The target is a bacterial DUF3168 domain-containing protein.

Target sequence: MEEWENTLKEIFNEIDDYLEDMYGGLYPLHPSRSSRGATANKSYDGLFDVGASFSAGYGSQYGRGWIFDIHIATLTQVSSDIRDKIYDDAVRILQALLSEHYPDRNIRVEKDGSVFKIFGDLKILYKKPD

Starting antibody Fv, with heavy (HC) and light (LC) chains each numbered sequentially: VH: QVQLQQSGPGLVKPSGTLSLTCAVSGAPIKRYSPWSWVRQSPGRGLEWIGGILTIGLSDYSPSLKSRVTMSVDQPKNQFSLHLTSVTAADTAVYYCARRYRGLDYWGQGTLVTVSS VL: DIQLTQSPSSLSVSVGDRVTITCRASQAIYKNLAWYQQKPGKAPKLLLYAHKKLASGVPSRFSGSGSGTDFTLTISSLQPEDFATYYCQHSDLSYFFGGGTKVEIK

The two are predicted to dock like this:
């Protein structure tokens, strides 16, 4: 259980490093955001906050899973073209790393409406939130 | 202090496979491996061939995608380029490079000639 | 496909001159543009990324500006070591470099 949370954090940290290296210079940080590397948690500094939240799956064609989300910490308008490219890069890396960490599981990342969802053989990976 | 050292044959026959290796010193190749290949020829100038996003996942130039693969040998701290079905148009100087907000470290270059 | 057109293709200049090189994109890009310097027989060297940010160890006489489709590299006072060919690149996993601008001694 602790390994699942640690593995997800490692994956998101790698995606965050990629996005900061690739795109981190494009937009000014939100005034309340610390510079990249100023905190112990990559989701709290720099331009990108990469994470996922549990979804019970009500109304979803994919059921229970995790909504993958990238918050871009800027007041600047980010065009849909660059936002789509950022997500395309991140989702491809996410799928590859999930497949490497869990090669015996059918874990998928697919677009579900306007969001991306991590789903499939996740029994051991997600316990119900307390 | 990162240094990139290239190796591989400088002559390849038409329809053969071009294979080059880049050895990295001064830093380990991590799972997130921002390594790229670029080539340069008099008629085509500088051309990005492809880049690694992470071990096992790479992006390739659309014009070369069907003929190119890249790989990482993490224990040897090396990454490699393979380009199949080569023609004279593939004659160029080939460079490996690290990507960090641009290509900030480059290998020394390898002239590869495609000739019978 | 985004094409990058550099101008001029070459220029003859003297030490101390102010040099400006232009890179024009075929469609708007999001300031993710890099500049490289290359001397004969050597690999390219990164000068600028994100169109105006200096790479490590690059002298402050190099600067970048621009937005949309038009970007410039400026050398405020040319030094003897600055005679080289300069390339722009769309650095967003870019497929395209500019054609280069050769800066030669007058």
């Amino acid at each position: 259980m602790e390994e699942w949370e640690n593995t997800l954090k490692e994956i998101f940290n790698e995606i965050d490093d990629y996005l900061e290296d690739m795109y981190g210079g494009l937009y000014p940080l939100h005034p309340s955001r610390s510079s990249r590397g100023a905190t112990a948690n990559k989701s709290y500094d720099g331009l990108f906050d990469v994470g996922a939240s549990f979804s019970a799956g009500y109304g979803s064609q994919y059921g229970r899973g995790w909504i993958f989300d990238i918050h871009i910490a800027t007041l600047t308008q980010v065009s849909s073209d660059i936002r789509d490219k950022i997500y395309d890069d991140a989702v491809r890396i996410l799928q590859a790393l999930l497949s490497e960490h869990y090669p015996d599981r059918n874990i998928r990342v697919e677009k579900d409406g306007s969001v991306f969802k991590i789903f499939g053989d996740l029994k051991i990976l997600y316990k119900k939130p307390d | 202090q990162v240094q990139l050292q290239q190796s591989g044959p400088g002559l390849v026959k038409p329809s053969g496979t071009l294979s080059l290796t880049c050895a990295v010193s001064g830093a380990p190749i991590k799972r997130y491996s921002p390594w790229s290949w670029v080539r340069q020829s008099p008629g085509r100038g500088l051309e990005w061939i492809g880049g690694i996003l992470t071990i096992g996942l790479s992006d390739y130039s659309p014009s070369l995608k069907s003929r190119v693969t890249m790989s990482v040998d993490q224990p040897k701290n090396q990454f490699s380029l393979h380009l199949t079905s080569v023609t004279a148009a593939d004659t160029a100087v080939y460079y490996c490079a690290r990507r960090y907000r641009g290509l900030d470290y480059w290998g020394q270059g390898t002239l590869v000639t495609v000739s019978s | 496909d985004i094409q990058l057109t550099q101008s001029p293709s070459s220029l003859s200049v003297s030490v101390g001159d102010r040099v400006t090189i232009t890179c024009r994109a075929s469609q708007a890009i999001y300031k993710n543009l890099a500049w490289y310097q290359q001397k004969p027989g050597k690999a390219p060297k990164l000068l600028l990324y994100a169109h105006k940010k200096l790479a490590s160890g690059v002298p402050s006489r190099f600067s970048g500006s621009g937005s949309g489709t038009d970007f410039t590299l400026t050398i405020s006072s040319l030094q003897p070591e600055d005679f080289a060919t300069y390339y722009c690149q769309h650095s967003d996993l870019s497929y395209f470099f500019g054609g280069g601008t050769k800066v030669e001694i007058k």

All structures here were computed rather than measured, so every effect on binding is a prediction.

The first step combined HC Leu53→Ile and HC Asp59→Ser in CDR-H2 with LC Asp92→Ile in CDR-L3. HC Leu53 had rested on the target's Tyr18 and Ile93, HC Asp59 had formed a salt bridge with target Arg92 while lying near the like-charged Asp89, and LC Asp92 had touched target Tyr23. Predicted affinity was essentially unchanged, and the swaps were dropped. HC Ile53 kept only target Ile93 and HC Ser59 found no steady partner, while LC Ile92 added target Leu26 and LC Leu93 reached target Asp81. Light-chain gains may have offset heavy-chain losses.

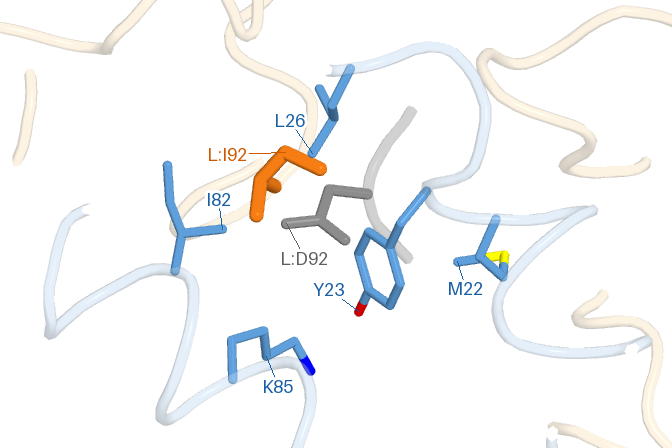
LC Asp92→Ile near target Tyr23 and Leu26, with the old side chain in gray, the new one in orange and target residues in blue. Dashes in these pictures mark polar contacts in a single prediction; a bond that most other predictions lack is treated as absent in the text.

Next came HC Leu57→Gly, at a CDR-H2 position that lay against the target's helical Arg92 and Ile93. Predicted affinity decreased, so the leucine stayed. HC Gly57 only grazed target Arg92, and the HC Asp59 salt bridge disappeared, although HC Ile55 reached target Leu97 and HC Arg101 gained a backbone partner in target Asp21. With no side chain, glycine probably left the helix surface uncovered and may have loosened the loop.

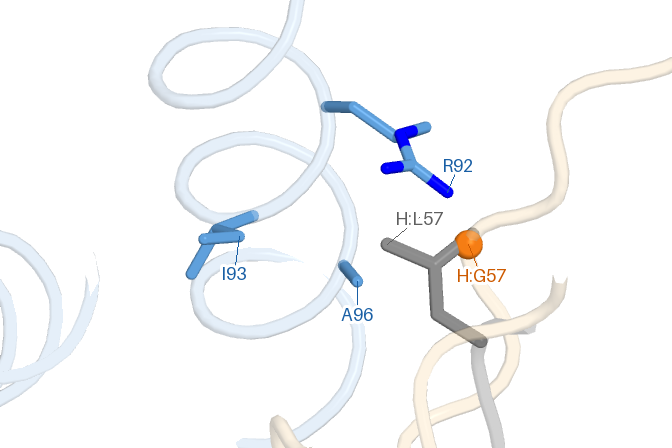
HC Leu57→Gly beside target Arg92, Ile93 and Ala96.

LC Tyr30→Met replaced a CDR-L1 ring that sat on target Asp81 and Ile82. This made no real difference to predicted affinity and was not kept. LC Met30 retained target Ile82 and traded Asp81 for Lys85, suggesting that a flexible nonpolar chain could cover this patch about as well as a ring.

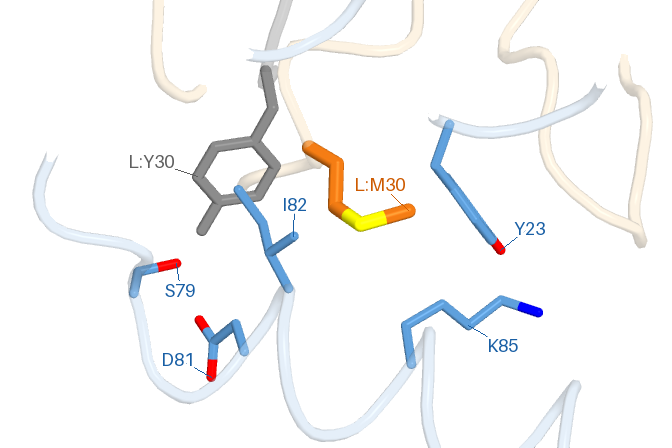
LC Tyr30→Met with target Asp81, Ile82 and Lys85 among the surrounding residues.

In CDR-H2, HC Thr54→Ser removed a methyl group from a residue that hydrogen-bonded to target Glu14. Predicted affinity held level, and the starting antibody remained the best design so far. HC Ser54 made no lasting contact. Among other rearrangements, HC Arg101 lost its hydrogen bond to the backbone of target Glu20, while HC Arg99 gained one to that of target Met22. The threonine's bond therefore seemed dispensable, or readily compensated.

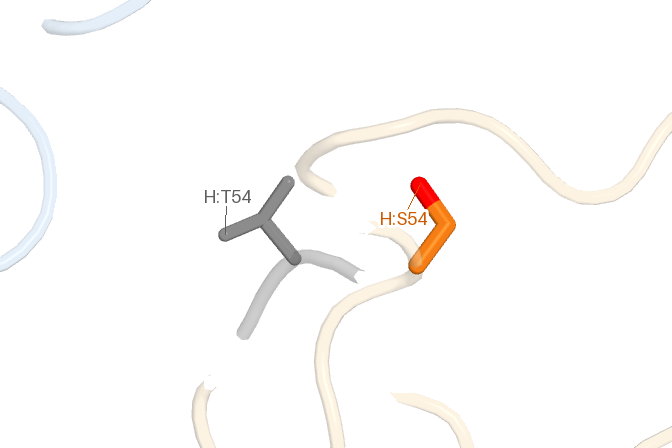
HC Thr54→Ser, with the old binder laid onto the new pose and no target residue close enough to be drawn.

The following step paired HC Leu53→Glu, at the contact with target Tyr18 and Ile93, with LC Ser91→Ala, at a CDR-L3 position without a steady partner. Predicted affinity decreased sharply, and both swaps were discarded. The complex could not be modeled reliably, so there were no new contacts to read. Placing a carboxylate against nonpolar side chains was a plausible cause, since it would have to shed water with little in return, but this step could not separate the swaps.

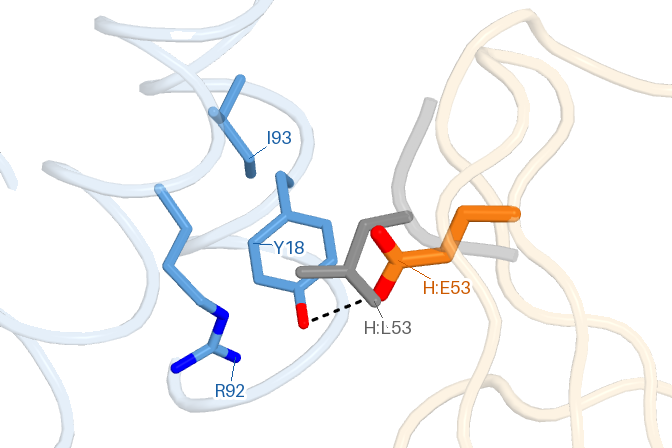
HC Leu53→Glu near target Tyr18, Arg92 and Ile93.

HC Arg31→Val was then tried with LC Asn32→Trp. The CDR-H1 arginine had lain along target Glu14, Leu97 and Glu100, forming a salt bridge with the last, and the CDR-L1 asparagine had touched target Leu26. The result was a large decrease in predicted affinity, and neither swap survived. No trustworthy binding arrangement emerged. Valine could not replace the charge pairing, and tryptophan may have crowded the target loop around Leu26; either or both could have been responsible.

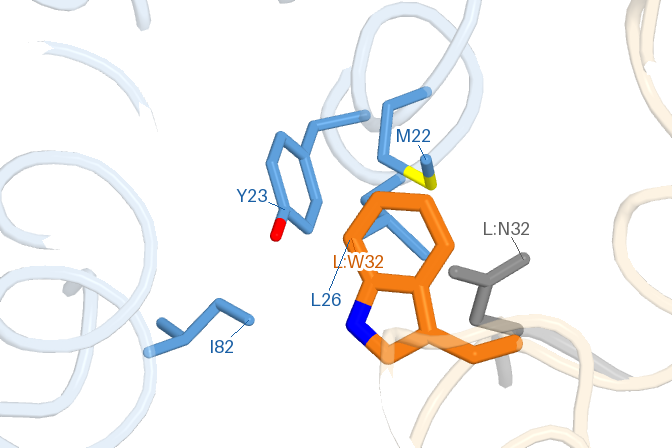
LC Asn32→Trp, laid onto the earlier design's pose, near target Met22, Tyr23, Leu26 and Ile82.

Another step joined HC Asp59→Gly, HC Arg101→Tyr and LC Asp92→Tyr. The aspartates had met target Arg92 and Tyr23, respectively. HC Arg101, in CDR-H3, had hydrogen-bonded to the backbone of target Glu20 and leaned on Asp21, with the like-charged target Arg36 nearby. Predicted affinity decreased steeply, and the set was rejected. Again the antibody could not be placed with confidence. Because both aspartates had been replaced earlier without a net penalty, losing the arginine beside an acidic stretch was a reasonable suspect, though glycine's flexibility or the bulk of LC Tyr92 could also have mattered.

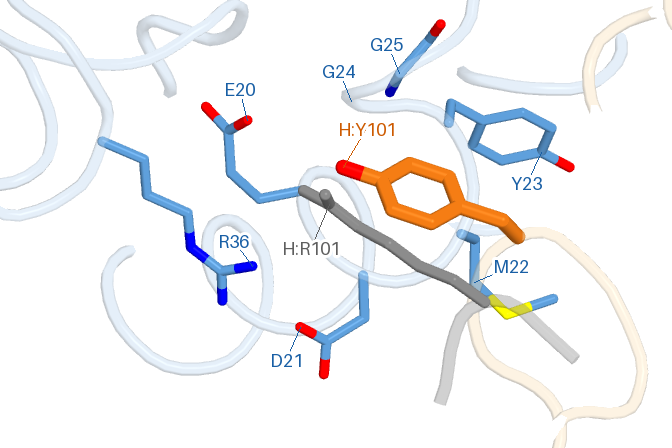
HC Arg101→Tyr near target Glu20, Asp21, Gly24, Gly25 and Arg36.

HC Tyr32→His and LC Asp92→Thr were tested together. The CDR-H1 tyrosine had covered target Glu14, Asp17 and Tyr18, and the aspartate had touched target Tyr23. Predicted affinity increased, making this the best design so far. HC His32 kept target Asp17 and Tyr18, and LC Thr92 kept Tyr23. Elsewhere, HC Ser58 gained a backbone hydrogen bond to target Arg92, and LC Leu93 met target Lys85. A smaller polar ring may have suited the acidic helix, and threonine removed a negative charge facing an aromatic residue, but their separate contributions were unknown.

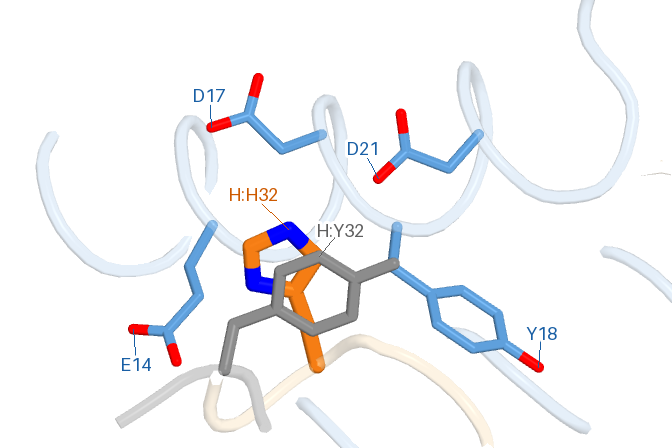
HC Tyr32→His beside target Glu14, Asp17, Tyr18 and Asp21.

On this new background, HC Leu53→Glu was made alone, where the leucine now touched target Asp89 and Ile93. A large decrease in predicted affinity ruled the swap out. No dependable complex was obtained, and this time the glutamate was the only change. It probably paid for burying a charge against target Ile93 and may also have been repelled by Asp89. This suggested that it could account for the earlier decrease without LC Ser91→Ala.

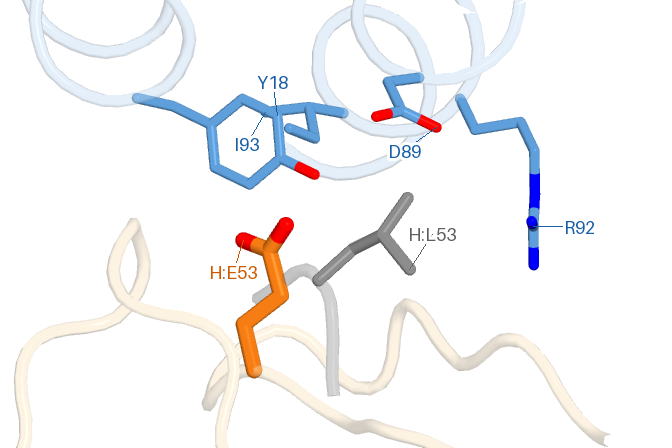
HC Leu53→Glu, laid onto the earlier design's pose, near target Tyr18, Asp89, Arg92 and Ile93.

The next step introduced the aromatic swaps HC Arg31→Tyr and LC Leu93→Phe. In the best design so far, the arginine formed salt bridges with target Glu14 and Glu100, and the CDR-L3 leucine nestled against target Asp81, Ile82 and Lys85. Predicted affinity decreased, and the pair was set aside. HC Tyr31 lay on target Glu14, Leu97 and Glu100 and hydrogen-bonded to Glu100, while LC Phe93 kept only target Lys85. The antibody shifted on the target, losing contacts that included the HC Ser58 hydrogen bond. A neutral ring may have been a poor substitute for a positive charge between glutamates, though the phenylalanine could have shared the blame.

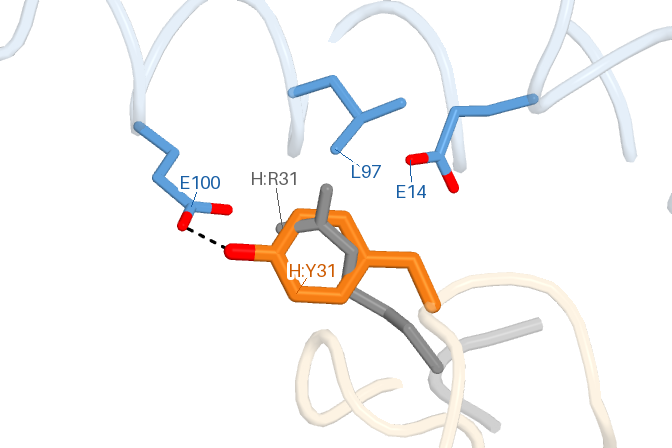
HC Arg31→Tyr among target Glu14, Leu97 and Glu100.

LC Lys31→Arg, LC Thr92→Asn and LC Leu93→Gly followed. The CDR-L1 lysine had no regular partner, the threonine touched target Tyr23, and the leucine covered target Asp81, Ile82 and Lys85. Predicted affinity stayed about where it was, so none was carried forward. LC Arg31 reached target Leu26 and Tyr27 and hydrogen-bonded to the Leu26 backbone. Meanwhile LC Asn92 moved to target Lys85, LC Gly93 only brushed it, and HC Asp59 lost a salt bridge to it. The arginine's new grip may have balanced the packing lost in CDR-L3.

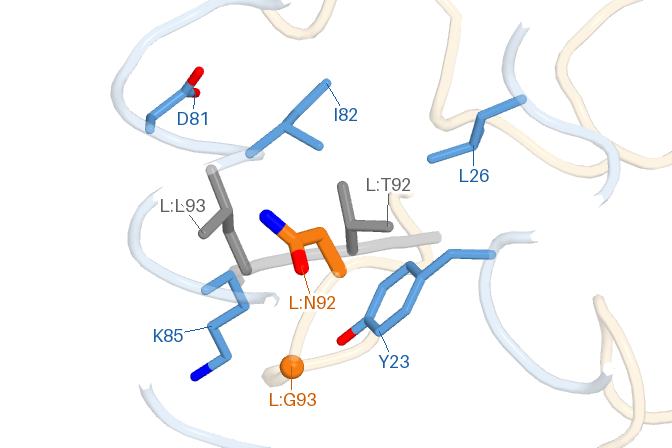
LC Thr92→Asn and LC Leu93→Gly near target Tyr23, Leu26, Asp81, Ile82 and Lys85.

A step within CDR-L1 combined LC Ile29→Val, LC Lys31→Arg and LC Asn32→Gly. Of the old residues, only the asparagine had a steady contact, with target Leu26. Predicted affinity increased, and all three swaps entered the best design so far. LC Val29 made no steady contact, LC Arg31 again lay on target Leu26 and Tyr27, and LC Gly32 scarcely met Leu26. LC Tyr30 also gained target Asp81, and LC Thr92 gained target Leu26. Glycine may have made room for the target loop while arginine reached along it. That would fit the earlier decrease with tryptophan at this position, although none of these swaps was tested alone.

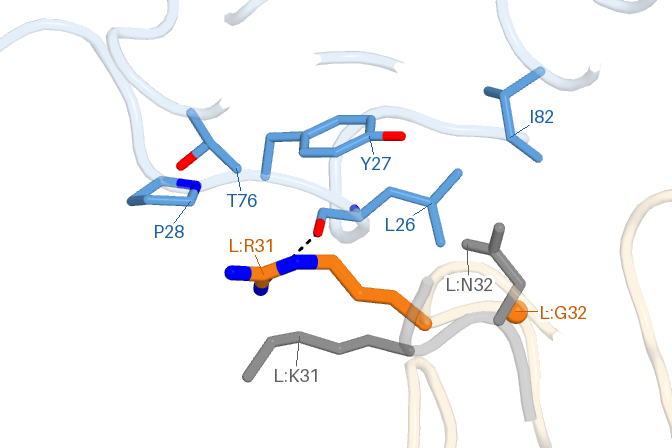
LC Lys31→Arg and LC Asn32→Gly beside target Leu26, Tyr27 and Pro28.

HC Leu57→Tyr, HC Tyr100→Trp and LC Tyr49→Ser came next. The leucine had rested on target Arg92 and Ile93, the CDR-H3 tyrosine on target Asp21, and the light-chain framework tyrosine had just skimmed target Gly25. With these swaps predicted affinity decreased, so they were abandoned. HC Tyr57 hydrogen-bonded to target Asp89 and kept Arg92 but left Ile93. HC Trp100 still touched target Asp21, and LC Ser49 had no steady partner. The HC Asp59 salt bridge to target Arg92 and the LC Lys53 hydrogen bond to the target Gly25 backbone both vanished. Losing Ile93 echoed the glycine swap at HC position 57, but the other swaps may have contributed.

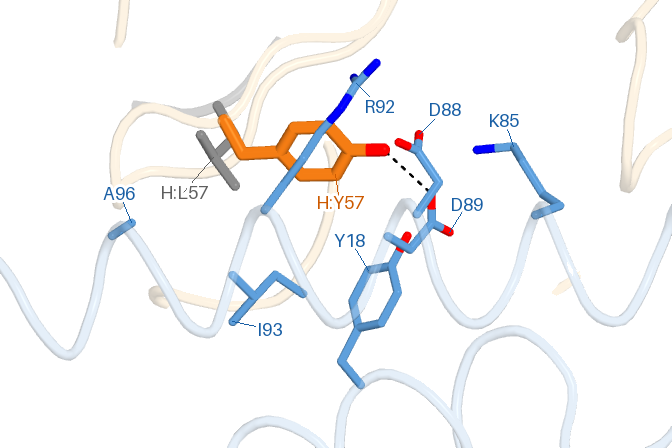
HC Leu57→Tyr near target Asp89, Arg92, Ile93 and Ala96.

HC Pro34→Val changed a CDR-H1 residue that sat against target Tyr18 and Met22. Predicted affinity increased, and the valine was kept. It touched the same residues, so the contacts alone did not explain the gain. Its branched side chain may have fitted this nonpolar patch more snugly, or removing the proline ring may have let the backbone relax.

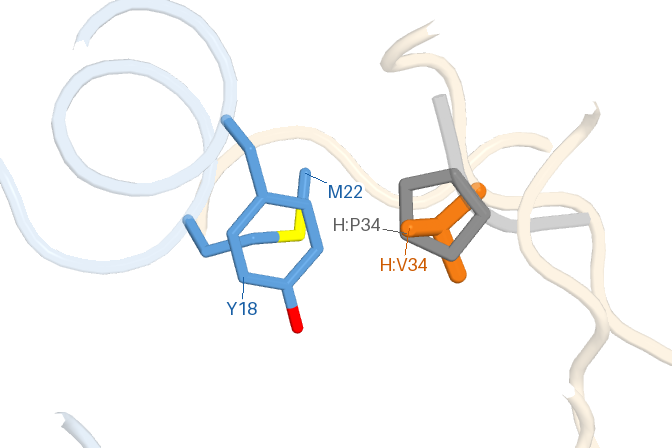
HC Pro34→Val against target Tyr18 and Met22.

That design was the best overall, with a confidently modeled interface and a large increase in predicted affinity over the start. It carried HC Tyr32→His, HC Pro34→Val, LC Ile29→Val, LC Lys31→Arg, LC Asn32→Gly and LC Asp92→Thr.

Final sequence: VH: QVQLQQSGPGLVKPSGTLSLTCAVSGAPIKRHSVWSWVRQSPGRGLEWIGGILTIGLSDYSPSLKSRVTMSVDQPKNQFSLHLTSVTAADTAVYYCARRYRGLDYWGQGTLVTVSS VL: DIQLTQSPSSLSVSVGDRVTITCRASQAVYRGLAWYQQKPGKAPKLLLYAHKKLASGVPSRFSGSGSGTDFTLTISSLQPEDFATYYCQHSTLSYFFGGGTKVEIK

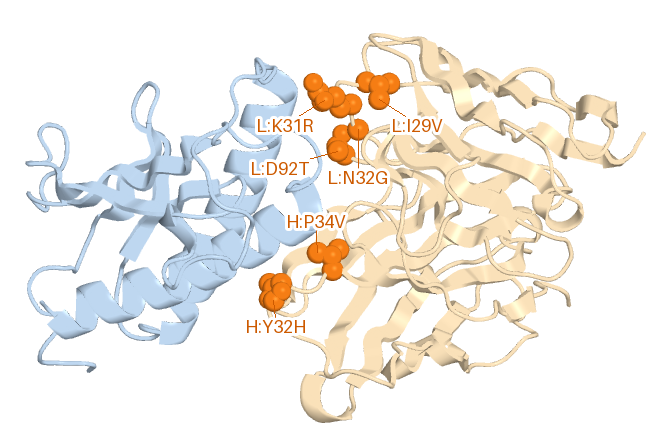
The whole final complex, with the target in pale blue, the binder in pale orange and side chains that differ from the start as orange spheres.

Overall, the predictions favored medium-sized aliphatic side chains on the target's nonpolar helical surface: HC Val34 on Tyr18 and Met22, HC Leu53 on Tyr18 and Ile93, and HC Leu57 on Arg92, Ile93 and Ala96. These positions had the firmest support, since each was tested by a lone swap.

On evidence from combined swaps, the target's acidic residues were best met by positive or polar partners: HC Arg31 at Glu14 and Glu100, HC His32 at Asp17 and Asp21, and HC Arg101 at the Glu20 and Asp21 backbone. The target's Tyr23–Tyr27 stretch suited a long LC Arg31, a minimal LC Gly32 and a small, neutral LC Thr92. LC Tyr30 and LC Leu93 covered the area around target Ile82, with methionine tolerated in place of the tyrosine.

The predictions argued most clearly against a negative charge at HC position 53 and against stripping the side chain from HC position 57. More tentatively, they disfavored removing HC Arg31 or HC Arg101 and enlarging interface residues into bulky aromatics, since every step that did so decreased predicted affinity.